# Side-chain swaps in a minibinder against a polyketide cyclase family protein

The target is a Streptosporangiales protein annotated as "polyketide cyclase / dehydrase and lipid transport".

Target sequence: MSGMRFSFRSQRLPASVRTALATEPGERVLTHARSGEDGYVVATDQALFLPDGTRLPWHLVDKASWDEEGLTIVPTRGASHRVPAAEPGRLPEVVRERVMHSIVVSKYVTLEERGGGVRIVARRRPGTSELLWEFAFDPGMDPDDPGLRALAEQALEGMRRTMGV

Starting minibinder sequence: DDLLDLMKRVFTRENLERLRGMKERYRRSGDPERRKAVPFLEELERFVRQAADALEREDYRRADEVYMQIIYDDGLQDVMLDLMAELRQ

Backbone model:
């Protein structure tokens, strides 16, 4: 061997990092990016792994955004994650694609008596048909208003009946 | 497997005929929103044909890709939900 490394990616994921990932059986690494000096963000076909070892299955990721310094991940529940990744490679494309693939339905329902509406989203758990349902109310609406939640629940139940789920 | 079962119910040859009937009813409807939906029903028919062909070949990845193309367009998703509502009658 002439000493040239065999690689068509800019960097390979270290074997120690790969071994330490808490992947499920059959879970496949798609891409990764360096995070800071010693960390990695790893995207698989089932989840996003953050440098601190956090595993976010794709159906629990609401959105991701990117700037020149890194990635912001907003999960469906809980606090956002801010992760440095100045040289993200293909990570933004893969994350966007996986988050979008988790969505089974995203339907806006007008709540005419309230002057706005709610987006009902169902996301599939990777490797299963289990669905997580969420509401996204229009800005200016109180998501904790019991009346709004009751209307959203009625719309969700109607949609579940229509879809047969 | 709820999603696969859903795709098998929606992506059928029988539903191509149902979509043609829906298109005719919507075209004649007094509701302008239904008339505006006709192009989406035409596009949905093409997607349903593609996905039905894929399911007959047991190409579940291709059927899933077609499903994702539908839900990323609000107009297509709306008419697909209308189709599902007709199936539940």
């Amino acid at each position: 061997m002439s000493g040239m490394r065999f690689s068509f990616r800019s960097q390979r994921l270290p074997a120690s990092v790969r071994t330490a990932l808490a992947t499920e059986p059959g879970e496949r690494v798609l891409t990764h990016a360096r995070s800071g000096e010693d960390g990695y963000v790893v995207a698989t076909d089932q989840a996003l792994f953050l440098p601190d070892g956090t595993r976010l299955p794709w159906h629990l990721v609401d959105k991701a955004s990117w700037d020149e310094e890194g990635l912001t991940i907003v999960p469906t529940r809980g606090a956002s994650h801010r992760v440095p990744a100045a040289e993200p490679g293909r990570l933004p494309e893969v994350v966007r694609e996986r988050v979008m693939h988790s969505i089974v339905v995203s339907k806006y329902v007008t709540l005419e008596e309230r002057g706005g509406g709610v987006r009902i989203v169902a996301r599939r758990r990777p490797g299963t048909s289990e669905l997580l349902w969420e509401f996204a109310f229009d800005p200016g609406m109180d998501p904790d208003d019991p009346g709004l939640r009751a209307l959203a629940e009625q719309a969700l139940e109607g949609m579940r009946r229509t879809m047969g789920v | 497997d709820d999603l696969l079962d859903l795709m098998k119910r929606v992506f059928t040859r029988e539903n191509l005929e149902r979509l043609r009937g829906m298109k005719e009813r919507y075209r004649r409807s007094g509701d302008p929103e239904r008339r505006k939906a006709v192009p989406f029903l035409e596009e949905l028919e093409r997607f349903v044909r593609q996905a039905a062909d894929a399911l007959e070949r047991e190409d579940y990845r291709r059927a899933d890709e077609v499903y994702m193309q539908i839900i990323y367009d609000d107009g297509l998703q709306d008419v697909m939900l209308d189709l599902m509502a007709e199936l539940r009658q």

All structures and binding outcomes described here are predicted by computation, and none is measured.

## 1. Q77V

The swap Q77V, in binder helix 5, makes predicted binding much stronger than that of the starting design. The original Gln77 hydrogen-bonds to the backbone of target Ser106, whereas valine only grazes the target strand from Val105 to Lys107. Binder Met84 also loses its contact with target Thr162. The contacts alone do not explain so large a gain, but a compact nonpolar side chain may fit beside the strand more easily than glutamine. This variant becomes the reference, the design on which further swaps are made and judged.

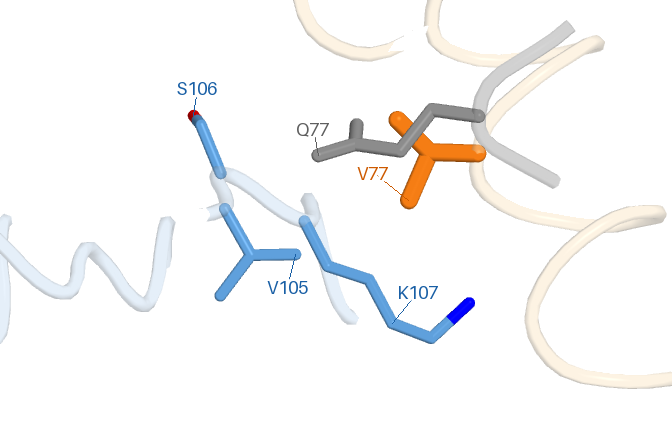
Q77V beside target Val105, Ser106 and Lys107, with the old side chain in gray, the new one in orange and target residues in blue. Each close-up shows one of several predicted models, with close polar atoms joined by dashes; some don't hold up in repeat predictions, and the text doesn't count them.

## 2. I71H/Y72L

The helix 4 variant I71H/Y72L is a far poorer predicted binder than the reference and is dropped. Binder Ile71 rests against target Ile103; histidine keeps that contact, hydrogen-bonds to the same residue's backbone and reaches target Val104 and Val105. At binder position 72, leucine still touches target Met100 but loses tyrosine's hydrogen bond to its backbone and the contact with Ile103. Partly burying a polar histidine, removing the tyrosine, or both could be responsible.

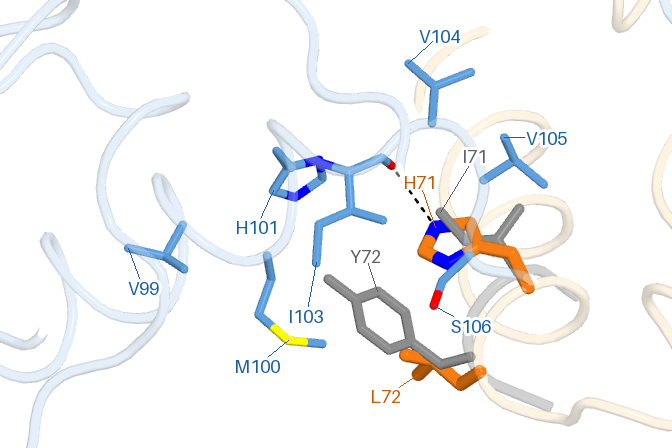
I71H/Y72L with target Met100, Ile103, Val104, Val105 and their neighbors.

## 3. M84K

M84K, in helix 5, is predicted to weaken binding greatly, so the reference stands. Binder Met84 lies against target Met163, a pairing of flexible nonpolar side chains. With lysine, the binder cannot be placed reliably on the target, leaving no new contacts to interpret. A reasonable inference is that this hydrophobic site cannot repay the cost of stripping water from a charged amine.

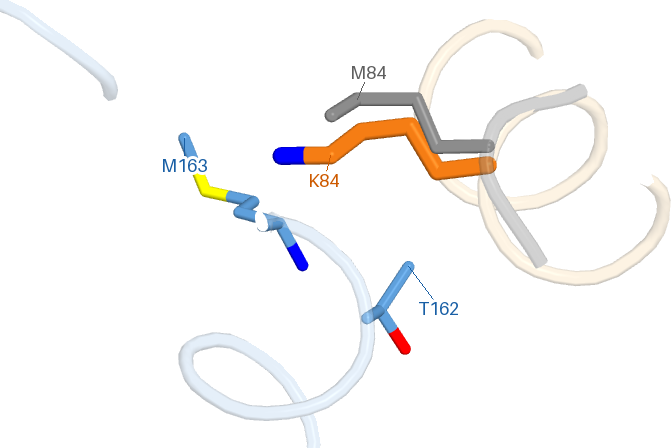
M84K, overlaid on the reference pose, near target Thr162 and Met163.

## 4. K36R/M68Q

With K36R/M68Q, predicted binding is essentially unchanged, and neither swap is kept. Binder position 36, in helix 3, does not consistently reach the target as either lysine or arginine. In helix 4, binder Met68 touches target Met100 and His101, while glutamine retains only His101. The nonpolar contact from this position to Met100 therefore seems dispensable.

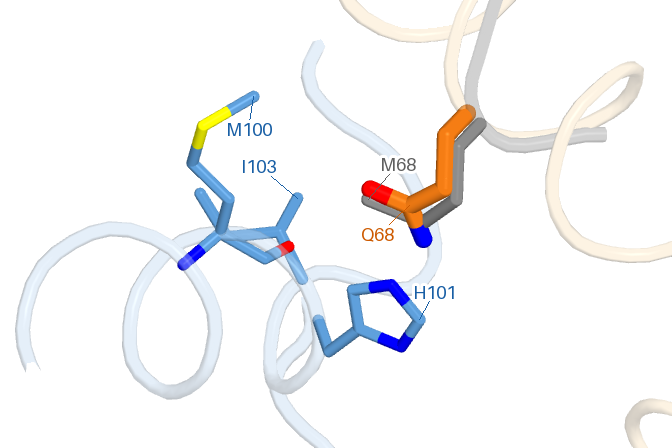
M68Q with target Met100, His101 and Ile103.

## 5. L81M

The modelled interaction stays about level with L81M, and the reference keeps its leucine. From helix 5, binder Leu81 contacts target Lys107, Thr162 and Met163. Methionine keeps the latter two and exchanges Lys107 for target Met159. Elsewhere, binder Val77 settles against Lys107 and binder Asp1 gains a salt bridge to target Arg124, without net benefit. The site appears to accept either of these similarly sized hydrophobic side chains.

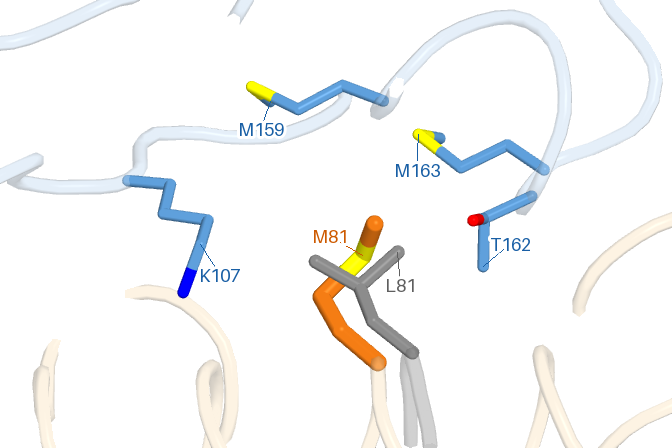
L81M among target Lys107, Met159, Thr162 and Met163.

## 6. D78E/R88W

D78E/R88W, both in helix 5, is predicted to impair binding severely and is set aside. In the reference, binder Asp78 forms a salt bridge with target Lys107, while binder Arg88 lies along target Arg161 and Thr162 and hydrogen-bonds to the Arg161 backbone. The variant's placement is too uncertain to assign contacts. Glutamate preserves the charge but may carry it too far, and a rigid tryptophan may be unable to follow arginine's path. The two effects cannot be separated.

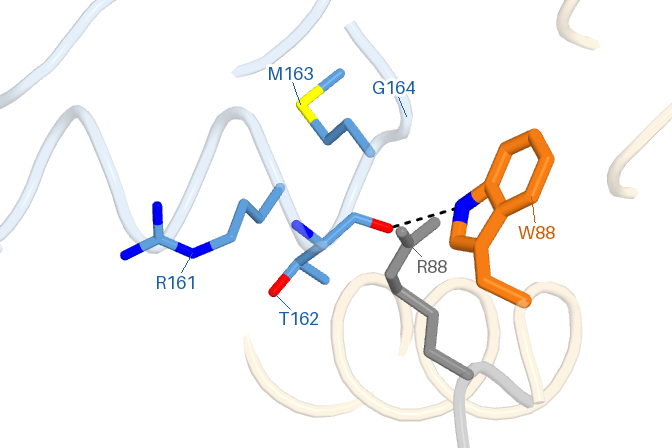
R88W near target Arg161, Thr162, Met163 and Gly164.

## 7. Y67R/A85E

The variant Y67R/A85E is a better predicted binder and becomes the reference. In helix 4, binder Tyr67 touches target Val104 and hydrogen-bonds to its backbone; arginine bonds instead to the backbone of target His101 and Ile103. Its guanidinium group is well suited to donating hydrogen bonds to neighboring carbonyls. In helix 5, binder Ala85 only brushes target Thr162, whereas glutamate hydrogen-bonds to it.

The gain comes despite binder Tyr72 and Arg88 losing their backbone hydrogen bonds to target Met100 and Arg161, respectively. This comparison alone cannot credit either swap.

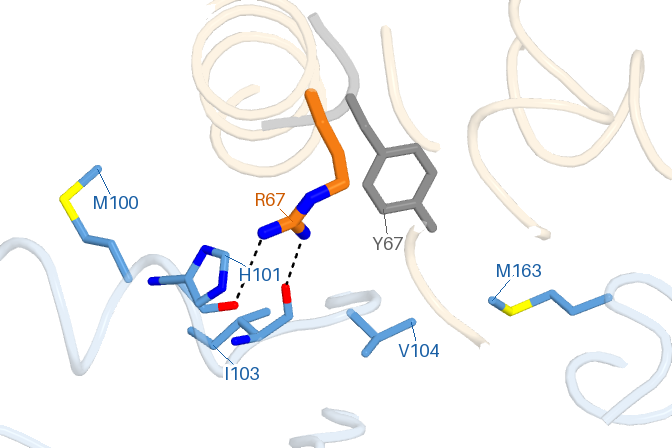
Y67R with target Met100, His101, Ile103, Val104 and Met163.

## 8. E85L

Predicted binding is weaker with E85L, so glutamate stays. Leucine cannot make the hydrogen bond from binder Glu85 to target Thr162 and has only marginal contact there. Binder Arg88 regains its bond to the backbone of target Arg161, but binder Arg67 loses its bond to that of target His101. This single swap suggests that Glu85 contributes in its own right, probably because the threonine is better met by a hydrogen-bond acceptor than by hydrophobic bulk at this position.

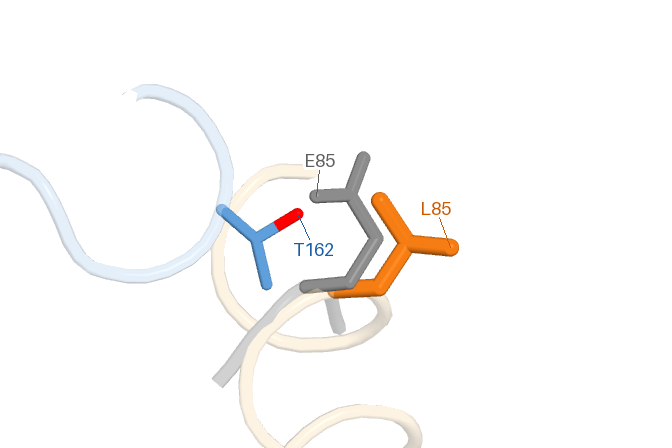
E85L next to target Thr162.

## 9. D2I

D2I, at the start of helix 1, is predicted to strengthen binding and joins Q77V and Y67R/A85E in the reference. Binder Asp2 touches and hydrogen-bonds to target Ser129. Isoleucine gives up that bond but nestles among target Arg124, Ser129, Leu131 and Val165. The leucine, the valine and the aliphatic stem of the arginine offer a nonpolar surface, and covering it is plausibly worth more than the bond to serine. Elsewhere, binder Leu81 gains contact with target Thr162, and binder Asp64 now lies near target Glu97, which is also negative.

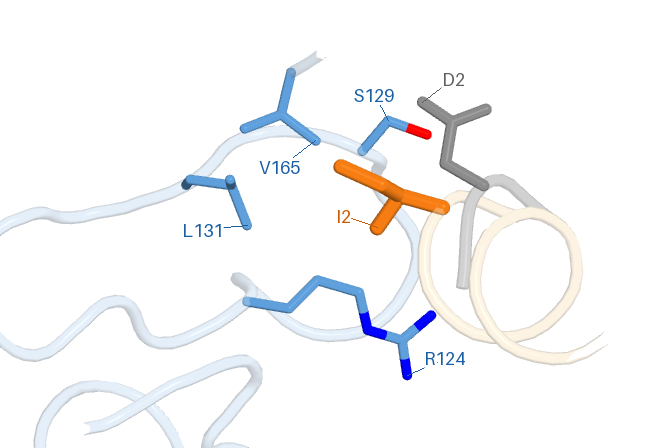
D2I among target Arg124, Ser129, Leu131 and Val165.

## 10. D64R/R67T

The modelled interaction gets weaker with the helix 4 pair D64R/R67T, which is not retained. Binder Asp64 hydrogen-bonds to target His101 but sits close to target Glu97. Arginine lies against His101 and bonds to its backbone, yet approaches target Arg124, exchanging one possible repulsion for another. Binder Thr67, far shorter than arginine, loses the backbone bonds to target His101 and Ile103.

The changes spread: binder Leu3, Met68 and Ile71 part from target Val104, Met100 and Ile103, respectively, although binder Tyr72 recovers its bond to Met100 and binder Val77 meets target Lys107. Losing Arg67 is a plausible cause of the decline, but it is not isolated.

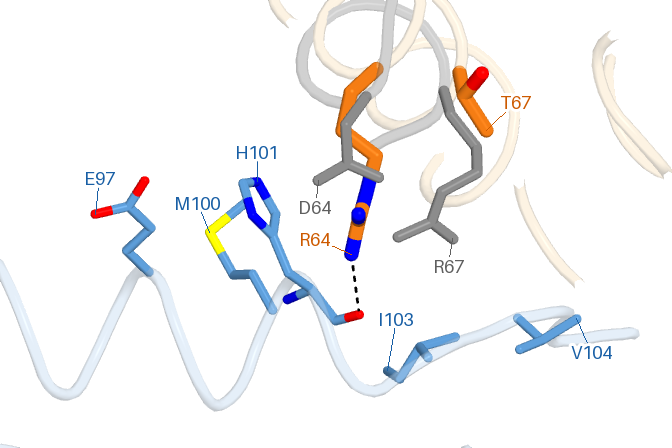
D64R/R67T with target Glu97, Met100, His101, Ile103 and Val104.

## 11. M68K

M68K makes no appreciable difference to predicted binding, and the reference is unchanged. Like the methionine it replaces, binder Lys68 rests on target Met100 and His101, and it adds a salt bridge to target Glu97. That ion pair may merely offset the lost hydration of its charges. Together with the earlier glutamine variant, this marks position 68 as tolerant.

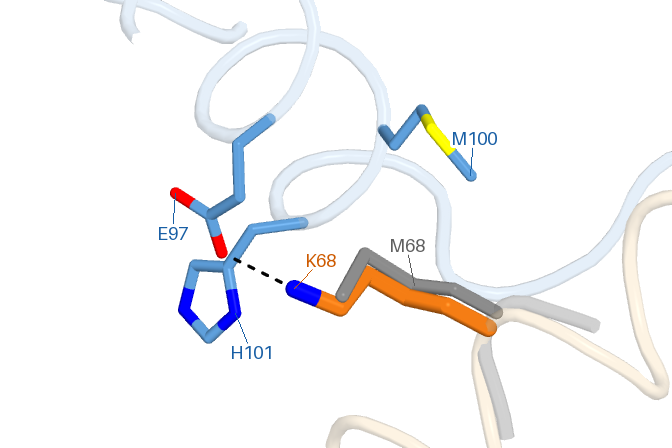
M68K beside target Glu97, Met100 and His101.

## 12. L3E/D78H

L3E/D78H yields a much poorer predicted binder and is discarded. In helix 1, binder Leu3 sits against target Val104 and Arg124, whereas glutamate only skims these residues and target His101, forming no salt bridge with the arginine. In helix 5, binder His78 loses aspartate's salt bridge to target Lys107 and finds no lasting replacement. The binder shifts on the target, and its Ile2 comes away from target Arg124 and Val165. Since a hydrophobic contact and an ion pair are disrupted together, either could account for the result.

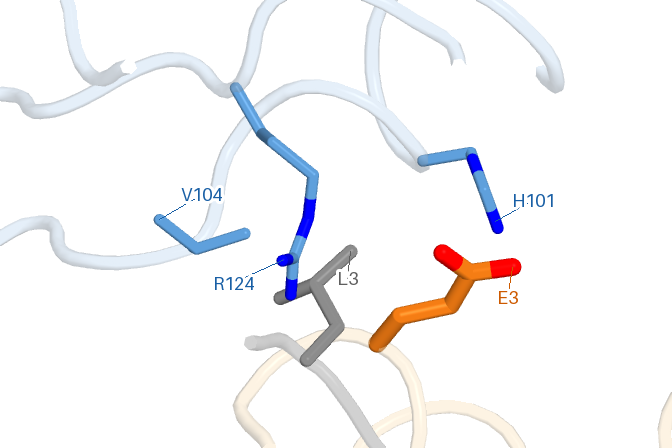
L3E near target His101, Val104 and Arg124.

## 13. R67K/I71G

R67K/I71G, in helix 4, is predicted to weaken binding and is not carried forward. Binder Lys67 preserves the positive charge and the backbone bond to target Ile103, but lacks arginine's bond to target His101. Glycine removes the side chain with which binder Ile71 touches Ile103, and it may also destabilize the helix. Binder Asp64 is no longer close to target Glu97, but any relief from repulsion appears insufficient. The share of each swap is unknown.

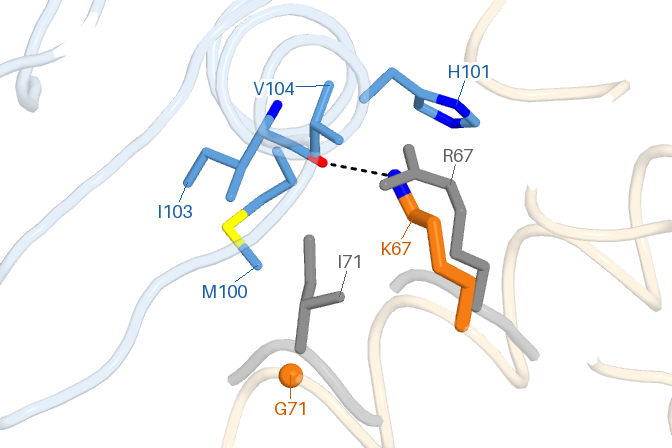
R67K/I71G with target Met100, His101, Ile103 and Val104.

## 14. D64H

Predicted binding holds roughly steady with D64H, so the reference retains aspartate. Binder His64 makes no persistent contact with the target, removing both the hydrogen bond to target His101 and the negative charge near target Glu97. Binder Leu6 gains a contact with target Met163. These effects may cancel, or position 64 may simply contribute little.

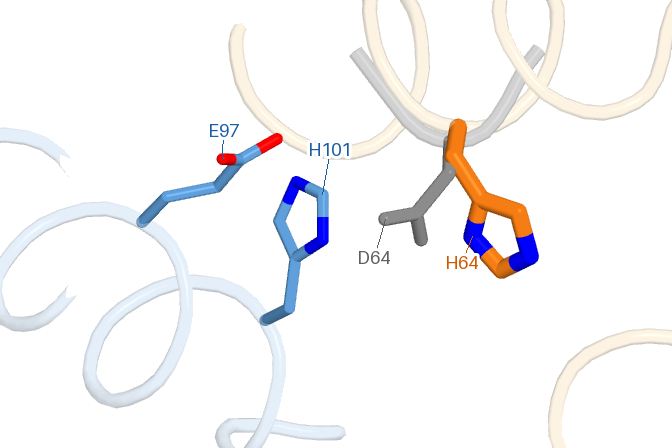
D64H near target Glu97 and His101.

## 15. L81E/M84F

The modelled interaction gets far weaker with the helix 5 swaps L81E/M84F, and both are rejected. Binder Glu81 still touches target Lys107 and forms a salt bridge with it, but abandons leucine's contacts with target Thr162 and Met163. Binder Phe84 keeps methionine's contact with Met163 and adds Thr162. Binder Leu6 and Val77 also gain contacts, with target Val165 and Lys107 respectively. A carboxylate in leucine's largely nonpolar site may cost more than these additions return, although the bulk of phenylalanine could also be at fault.

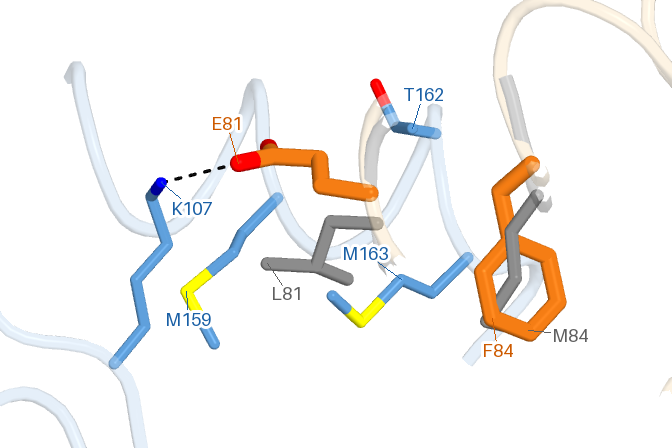
L81E/M84F among target Lys107, Met159, Thr162 and Met163.

## 16. D78W/L81Q

With D78W/L81Q, predicted binding is much weaker, and the reference stands. Binder Trp78 forfeits the salt bridge to target Lys107 without settling anywhere else on the target. Binder Gln81 touches Lys107 but, like glutamate before it, loses target Thr162 and Met163. The parallel suggests that position 81 needs a nonpolar side chain to reach the target helix, though the simultaneous loss of binder Asp78 prevents a firm attribution.

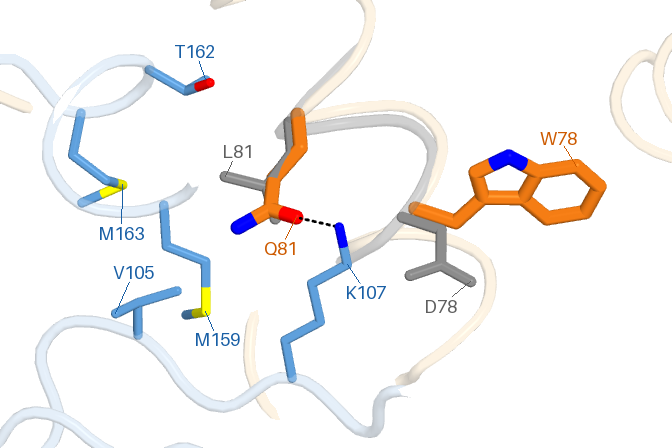
D78W/L81Q with target Val105, Lys107, Met159, Thr162 and Met163.

## 17. L3A/V77Y

L3A/V77Y is predicted to impair binding sharply and is not adopted. In the reference, binder Leu3 leans on target Val104 and Arg124, and binder Val77 lightly touches the target strand from Val105 to Lys107. No dependable arrangement emerges for the variant, so any explanation is tentative. Alanine may leave a gap beneath helix 1, while tyrosine may be too large for the space between helix 5 and the strand.

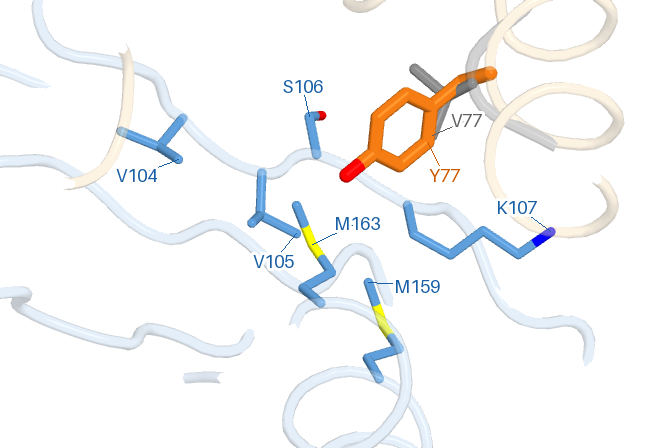
V77Y with target Val104 to Lys107, Met159 and Met163.

## The final design and what the target favors

The best design overall is variant 9, which carries D2I/Y67R/Q77V/A85E. It is a far better predicted binder than the starting design, and its interface is modelled with confidence.

Final sequence: DILLDLMKRVFTRENLERLRGMKERYRRSGDPERRKAVPFLEELERFVRQAADALEREDYRRADEVRMQIIYDDGLVDVMLDLMEELRQ

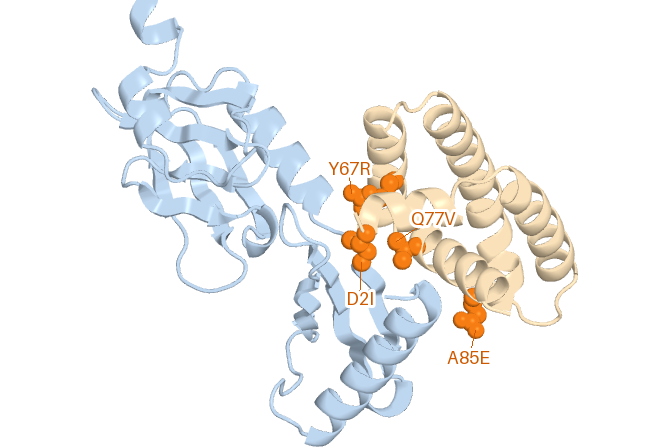
The whole final complex, with the target in pale blue, the binder in pale orange and the side chains that differ from the start as orange spheres.

The predictions favor a binder that lays nonpolar side chains from helices 1, 4 and 5 on the target and supports them with well-placed polar contacts. Single swaps give the clearest guidance. They favor a compact valine at binder position 77 beside the target strand, isoleucine at position 2 against target Leu131 and Val165, methionine over lysine at position 84 against target Met163, and a hydrogen-bonding glutamate at position 85 for target Thr162. Binder position 81 accepts leucine or methionine.

Paired swaps argue, less directly, for keeping binder Leu3, Ile71 and Tyr72 on the nonpolar surface of target Met100, Ile103 and Val104. They likewise support binder Arg67 for the target backbone at His101 and Ile103, binder Asp78 opposite target Lys107, and binder Arg88 along target Arg161 and Thr162. Binder position 68 is permissive, and position 64 tolerates histidine.

The predictions disfavor a positive charge at binder position 84 and, more tentatively, polar side chains at 3, 71 and 81, truncation at 3, 67 and 71, and bulk at 77. They give no reason to sacrifice a well-fitted hydrophobic contact for an extra salt bridge or hydrogen bond.